# Nanobody design against a bacterial Sel1 repeat protein

The target was a bacterial Sel1 repeat-containing protein, possibly a single domain of it. The site was a largely helical surface mixing aliphatic, aromatic and polar side chains, and the binder was a 122-residue nanobody.

Target sequence: MATEELIKMKGDRLYKKALYEAQINNDNDAAFKLLTKSIGYKNPKAYYALGTWYLHGKHVEKNLELAIEYLNFSADGKYPEAFFDLGVCFEQGVGVKKDLDRAFEHYLQASLRGDKQSFYEVGRCYYHGIGVEKDQVLADYWLERAEELGITE

Starting nanobody: QVQLVESGGGVVQAGGSLRLSCAASGSLGRLNVMAWYRQAPGNVRRLVAAISSIEGFTNYEDSVRGRFTISRDNAENTVSLQMNSLKPEDTAIYYCNVKIFLHPFILSDSSWGQGTQVTVSS

Predicted starting complex, target first:
């Protein structure tokens, strides 16, 4: 039987329980424990959740090294938002050495996987030459796509 | 600030039905949870039912499962609670709530309605 699918189902179930605890019961301690169990099954949504908590110091003590590690595991699982947040981290040098090439690469990966905000960021990168050769034609293309998705900044 | 207006409360006999409605004025964003809570006299406010824009799940207090149905209309920014097979124990002030999230696990804002009285007589 598909062991990989069973592992995903268990990780997803724990993630959904964590959502319930955080959103319905306002119990972030319970949510933290459930998210920690969920990453044991390599759940990319759970890695993203914990990564953003450590990145911003929400409900846990801020820890940029752990935040980057968890965001990378989430991106390994193809979660689009993780690519976006890593792009920002590389552009600003948060938790990692500033690296505009990697910032652009991560924004592009996020957009290709459906992260809507990243369409604007890719366009901005082409417009200003951030991590990629400046290209006004491509900048206009990406910014127009972002505008069609309702994103203008 | 999102404002919530409840309607549909009233007096009904045991076994009857009521439909509560709650309309939001303002933007809820893409990540939100709308819920109904109730408070009986002398008790704390307790969750009755919730419906998430995130992951699409619904949740019910055990005592109302199978009798109450929560639903939402995203076009009108409303949440409804269909209450069937009402019992005297359901008598309470019913409050609409919305929680707006920046990320699924990071609460941004929370708003409450003023409440609507539901009274179930024997």
């Amino acid at each position: 039987m598909a062991t990989e699918e069973l592992i995903k189902m268990k990780g997803d179930r724990l993630y959904k329980k964590a959502l319930y605890e955080a959103q319905i019961n306002n119990d972030n301690d319970a949510a933290f424990k459930l998210l920690t169990k969920s990453i044991g099954y390599k759940n990319p949504k759970a890695y993203y959740a914990l990564g953003t908590w450590y990145l911003h110091g929400k409900h846990v003590e801020k820890n940029l090294e752990l935040a980057i590690e968890y965001l990378n595991f989430s991106a390994d699982g193809k979660y689009p938002e993780a690519f976006f947040d890593l792009g920002v981290c590389f552009e600003q040098g948060v938790g990692v050495k500033k690296d505009l090439d990697r910032a652009f690469e991560h924004y592009l990966q996020a957009s290709l996987r459906g992260d809507k905000q990243s369409f604007y960021e890719v366009g901005r990168c082409y417009y200003h030459g951030i991590g990629v050769e400046k290209d006004q034609v491509l900048a206009d293309y990406w910014l127009e796509r972002a505008e069609e998705l309702g994103i203008t900044e | 600030q999102v404002q919530l207006v409840e309607s549909g409360g009233g007096v009904v006999q045991a076994g009857g039905s009521l439909r509560l409605s709650c309309a939001a004025s303002g933007s809820l964003g893409r990540l939100n949870v709308m819920a109904w809570y109730r408070q009986a006299p002398g008790n704390v406010r307790r969750l009755v039912a919730a419906i998430s824009s995130i992951e699409g799940f619904t949740n019910y207090e055990d005592s109302v499962r199978g009798r109450f149905t929560i639903s939402r209309d995203n076009a009108e920014n409303t949440v409804s609670l269909q209450m069937n097979s009402l019992k005297p124990e359901d008598t309470a002030i019913y409050y609409c709530n919305v929680k707006i999230f920046l990320h699924p696990f990071i609460l941004s804002d929370s708003s409450w309605g003023q409440g609507t009285q539901v009274t179930v007589s024997s």

Numbering runs sequentially along each chain and follows no antibody scheme. All structures and outcomes were computed, and none was confirmed by experiment. Each round was compared with the parent sequence, meaning the best design up to that point.

## 1. Positions 99 and 104

K to Y at position 99, with P to F at 104, gave a binder predicted to be far worse. In the binder's CDR3, K99 had grazed target Q23 and I24, and P104 had made a backbone hydrogen bond to Q23. The variant could not be placed reliably, perhaps because the loop depended on proline's rigidity.

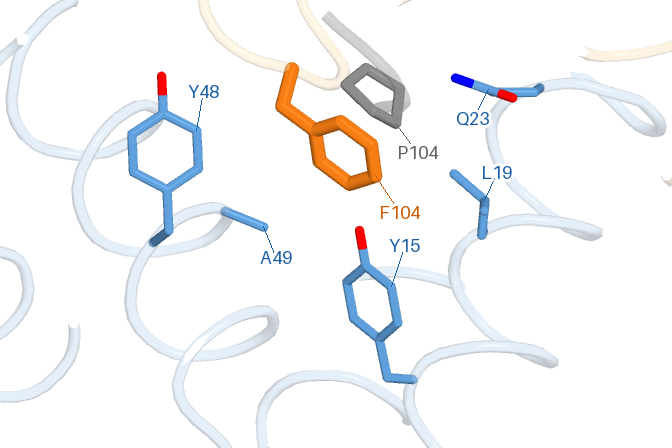
P to F at position 104 near target L19, Q23 and Y48, with the old side chain gray, the new one orange and target residues blue. Only one of the repeated predictions is pictured each time, with dashes for its possible hydrogen bonds; some don't hold up in repeat predictions, and the text doesn't count them.

## 2. Positions 101 and 105

F to H at position 101 and F to L at 105 were expected to weaken binding greatly. Binder F101 had rested on target Q23, while F105 filled a hydrophobic pocket of target Y15, A18, L19, A22, A31, L35, A49 and W53. No dependable complex emerged; leucine may have been too small for that pocket.

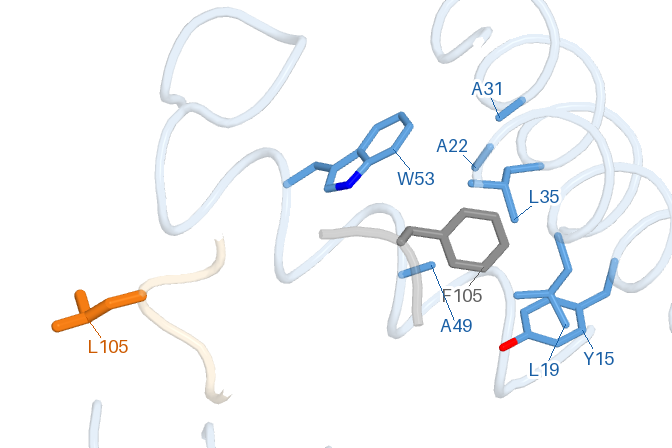
F to L at position 105, overlaid on the parent's pose, among target Y15, L19, L35 and W53.

## 3. Positions 57, 101 and 104

The binder received F to Y at positions 57 and 101, and P to I at 104. The predicted outcome was a steep decline. Binder F57, in CDR2, had lain against target L19, and the other two residues had met Q23. With the new arrangement uncertain, the added hydroxyls could not be separated from the loss of proline.

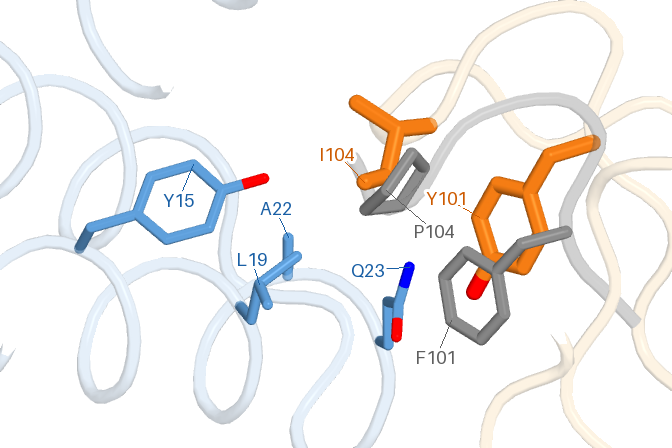
P to I at position 104 and F to Y at 101, near target L19, A22 and Q23.

## 4. Positions 30 and 101

R to L at position 30, with F to K at 101, made a much poorer binder in the prediction. Removing R30 from CDR1 should have relieved repulsion from target K116, but lysine replaced the ring lying on target Q23. The model found no convincing docking.

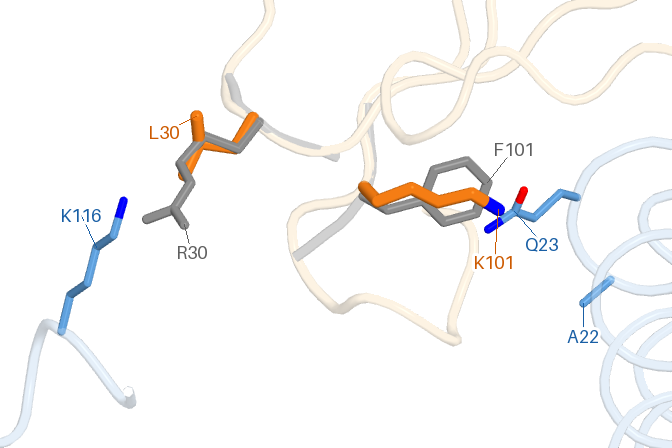
F to K at position 101 and R to L at 30, overlaid on the parent's pose, with target Q23 and K116.

## 5. Positions 31 and 99

L to I at position 31 and K to R at 99 were expected to strengthen binding. Binder R99 hydrogen-bonded to the backbone of target Q23, which lysine had only grazed, plausibly through arginine's longer reach and extra donors. Binder I31 brushed Q23, where leucine had made no lasting contact.

Elsewhere, binder A50 gained contact with target I24, binder S52 a hydrogen bond to target Q23, and binder F57 contact with target K16. Both replacements entered the parent sequence.

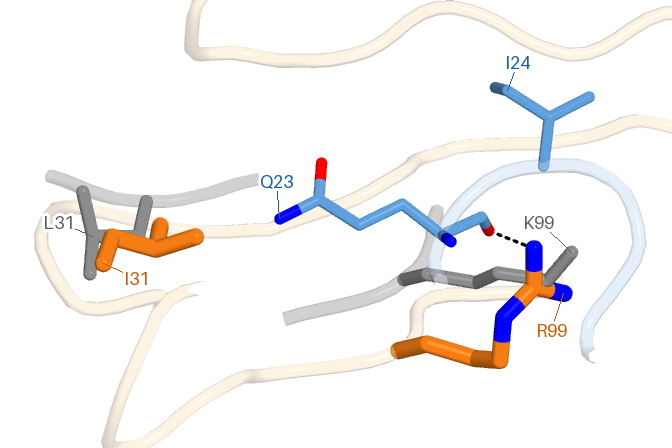
K to R at position 99 and L to I at 31, beside target Q23 and I24.

## 6. Positions 30 and 99

The replacements were R to E at position 30 and R to S at 99. Predicted binding fell sharply, and the binder's placement became unreliable. Serine was probably too short to keep arginine's bond to target Q23. Binder R30 had by now been skimming target E81, which a glutamate might repel.

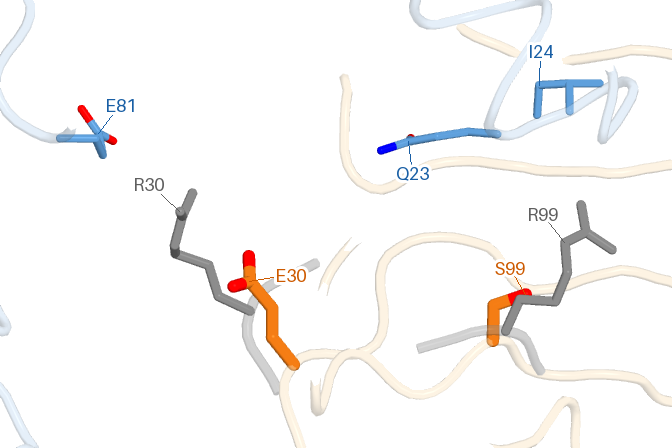
R to S at position 99 and R to E at 30, overlaid on the parent's pose, with target Q23, I24 and E81.

## 7. Positions 101 and 104

F to L at position 101, with P to A at 104, yielded a far weaker predicted binder. Both original residues had engaged target Q23, and no trustworthy complex formed without them. Alanine can make the same backbone bond as proline, so loop shape or the missing aromatic face may have mattered.

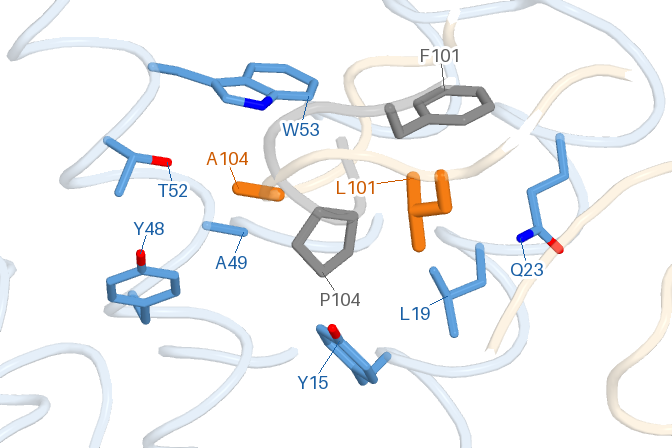
P to A at position 104 and F to L at 101, near target L19, Q23 and W53.

## 8. Positions 99 and 105

R to N at position 99 and F to G at 105 were expected to weaken binding severely. The pose was unresolved, but asparagine presumably fell short of the target Q23 backbone, and glycine offered nothing to the pocket between target L19 and W53.

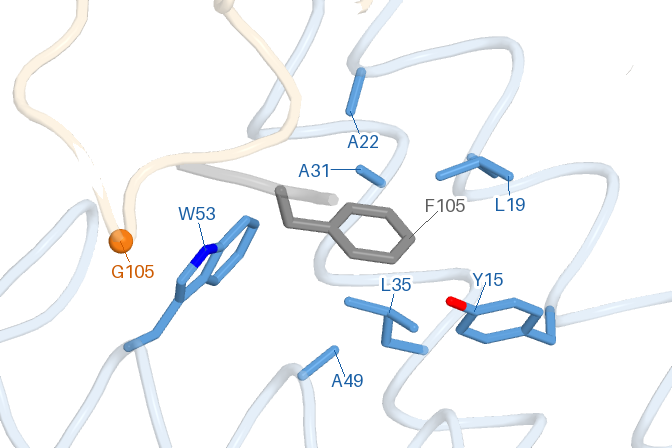
F to G at position 105, overlaid on the parent's pose, among target Y15, L19, L35 and W53.

## 9. Positions 104 and 105

The binder took P to V at position 104 and F to Y at 105. The computed outcome was a large decline, with no credible docking. Tyrosine kept the ring, but its hydroxyl may have fitted poorly in the target's hydrophobic pocket. The loss of proline beside target Q23 could equally have been responsible.

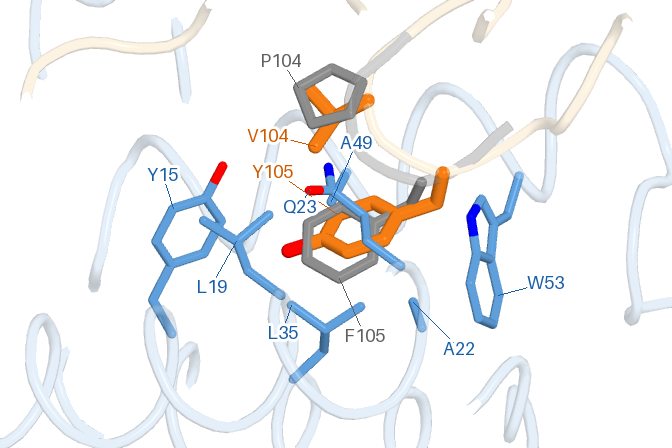
F to Y at position 105 and P to V at 104, with target L19, Q23, L35 and W53.

## 10. Positions 52, 101 and 106

S to H at position 52, F to M at 101 and I to V at 106 produced a much worse binder by prediction. Binder S52 and F101 had contacted target Q23, while binder I106 lay against target T52, W53 and K58. The model settled on no clear pose. Histidine may have crowded Q23, and valine offered less surface.

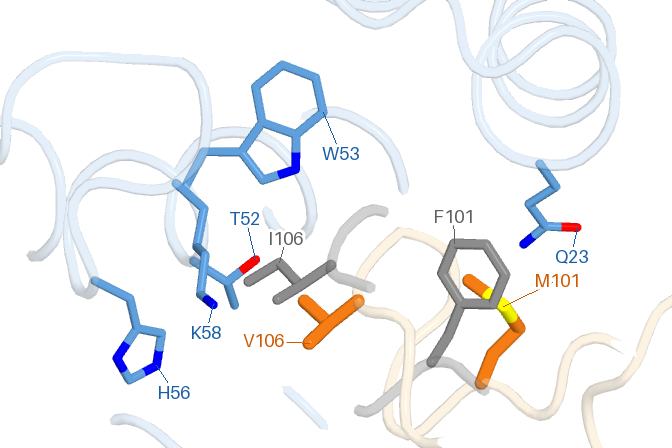
I to V at position 106 and F to M at 101, with target Q23, T52, W53 and K58.

## 11. Positions 52, 59 and 102

S to A at position 52, N to Q at 59 and L to I at 102 were expected to improve binding. Binder A52 gave up serine's hydrogen bond to target Q23 and only skimmed Q23 and I24. Binder Q59 kept asparagine's contact with target I24 but lost its packing and hydrogen bond with Y20.

Binder position 102 had no persistent contact either way, and binder A50 loosened from target I24. These contacts did not explain the gain. All three replacements were carried forward.

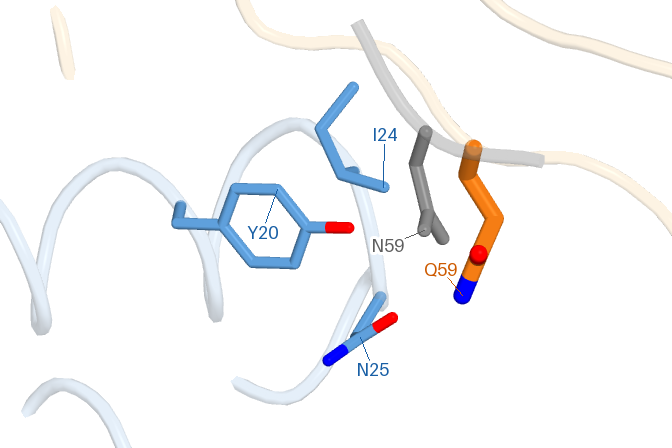
N to Q at position 59, beside target Y20, I24 and N25.

## 12. Positions 50 and 105

The replacements were A to L at position 50 and F to S at 105. Predicted binding dropped steeply, leaving the complex ill-defined. Binder A50 had only brushed target I24, and leucine may not have fitted there. Small, polar serine was an unlikely filler for the pocket at target W53.

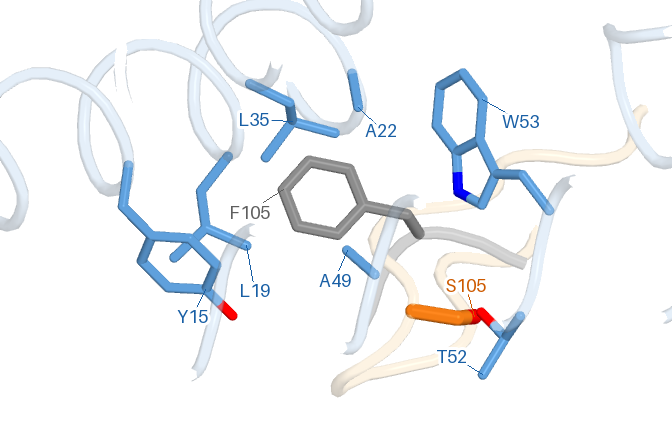
F to S at position 105, among target Y15, L19, L35 and W53.

## 13. Positions 99 and 105

R to Y at position 99, with F to L at 105, gave a far poorer predicted binder. It lacked both the arginine that bonded to target Q23 and the ring in the target's pocket, and could not be positioned with confidence. Each new residue had appeared in an earlier decline, though never alone.

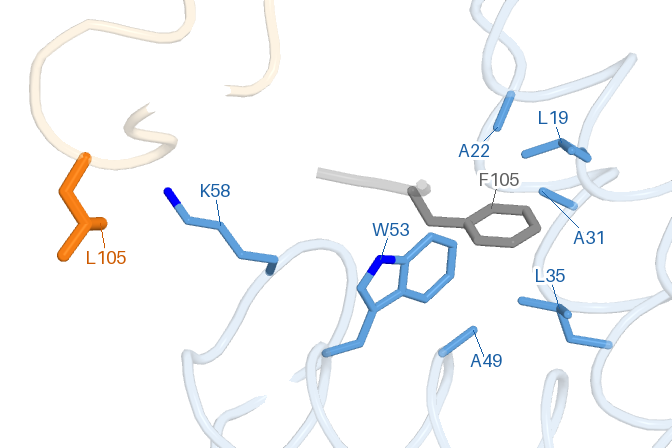
F to L at position 105, overlaid on the parent's pose, among target L19, L35, A49 and W53.

## 14. Positions 54, 55 and 101

I to R at position 54, E to R at 55 and F to M at 101 were expected to weaken binding greatly. Binder I54 had leaned on target L19, and binder E55 had formed a salt bridge with target K16. No reliable pose remained. The arginines might have repelled K16, although the ring against target Q23 was also gone.

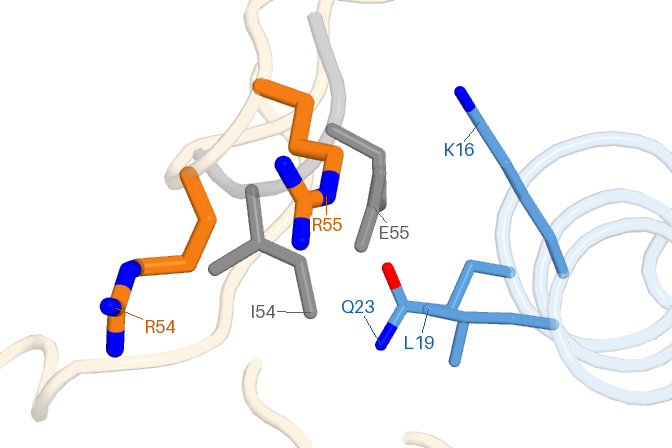
E to R at position 55 and I to R at 54, overlaid on the parent's pose, with target K16, L19 and Q23.

## 15. Positions 103 and 108

The binder received H to T at position 103 and S to G at 108. The predicted outcome was an improvement. Binder H103 had stacked against and hydrogen-bonded to target Y48, whereas threonine only grazed target Y48 and T52. Binder position 108 had no stable contact before or after. The contacts left the gain unexplained, though CDR3 may have settled more easily. Both replacements joined the parent sequence.

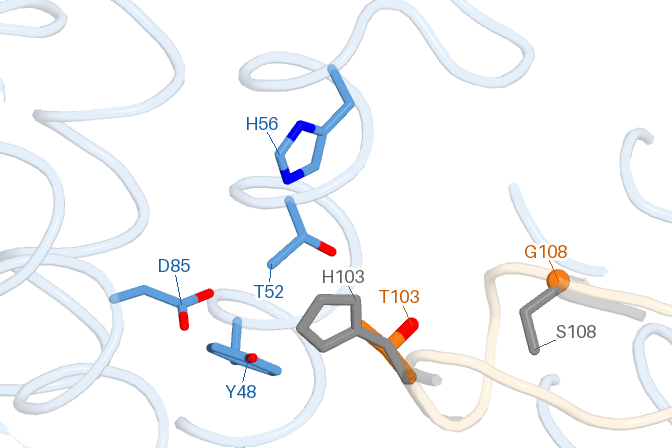
H to T at position 103 and S to G at 108, with target Y48, T52 and H56.

## 16. Positions 54 and 57

I to A at position 54, with F to W at 57, made a much weaker binder in the model. Binder A54 no longer reached target L19. Binder W57 kept phenylalanine's contacts with target K16, L19 and Y20 but lost I24, and the salt bridge from binder E55 to target K16 disappeared. CDR2 seemed to need a close fit along this helix.

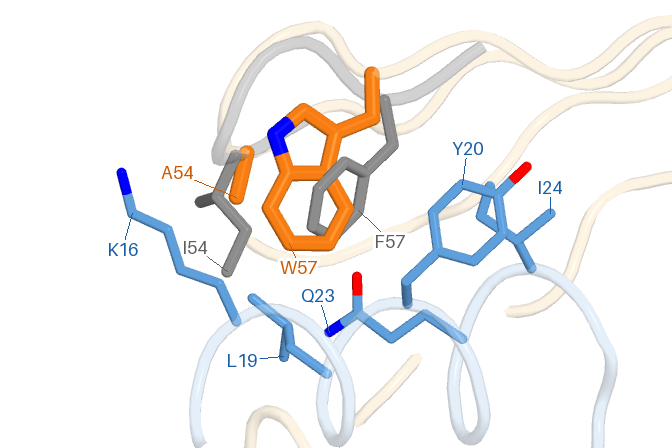
F to W at position 57 and I to A at 54, against target K16, L19, Y20 and I24.

## 17. Positions 54 and 106

I to V at position 54 and I to L at 106 were expected to weaken binding. Binder V54 only skimmed target L19, and binder L106 kept target W53 and K58 but lost T52. Even these conservative replacements apparently cost useful packing.

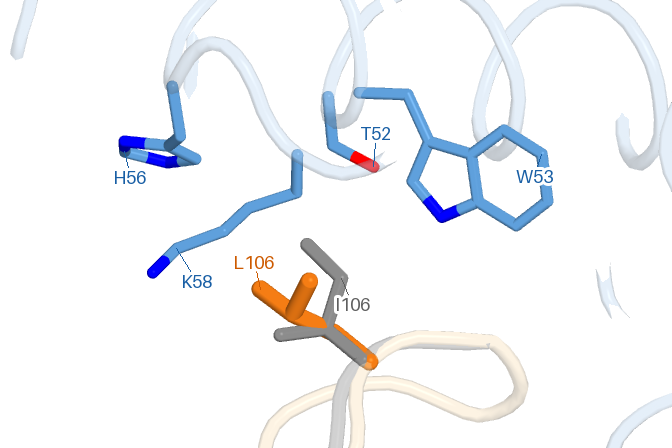
I to L at position 106, beside target T52, W53 and K58.

## What the predictions favored

The best design came from round 15 and combined the replacements of rounds 5, 11 and 15. Its interface was modelled with confidence, and its predicted binding was far better than at the start.

Final nanobody: QVQLVESGGGVVQAGGSLRLSCAASGSLGRINVMAWYRQAPGNVRRLVAAIASIEGFTQYEDSVRGRFTISRDNAENTVSLQMNSLKPEDTAIYYCNVRIFITPFILGDSSWGQGTQVTVSS

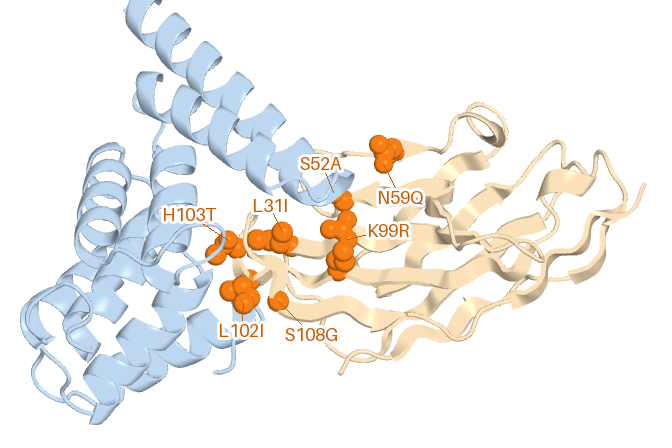
The final complex, with the target pale blue, the binder pale orange and side chains that differ from the start as orange spheres.

Every round changed several residues, so preferences at single positions remained inferences. The predictions favored phenylalanine at binder position 105, filling the target's hydrophobic pocket and bonding through its backbone to W53, with isoleucine at 106 against target T52, W53 and K58. Target Q23 was the other focus, met by binder V33, the ring of F101, the backbone of P104 and the long hydrogen-bond donor R99.

In CDR2, the predictions favored isoleucine at 54 against target L19, glutamate at 55 opposite target K16, phenylalanine at 57 along the helix from K16 to I24, and glutamine at 59 on target I24. Side-chain hydrogen bonds from binder positions 52, 59 and 103 appeared dispensable.

The changes to avoid were smaller side chains at binder position 54, positive charge facing target K16, extra bulk at 57, and loss of the basic residue at 99. Above all, every variant that replaced binder F101, P104 or F105 was predicted to bind far worse.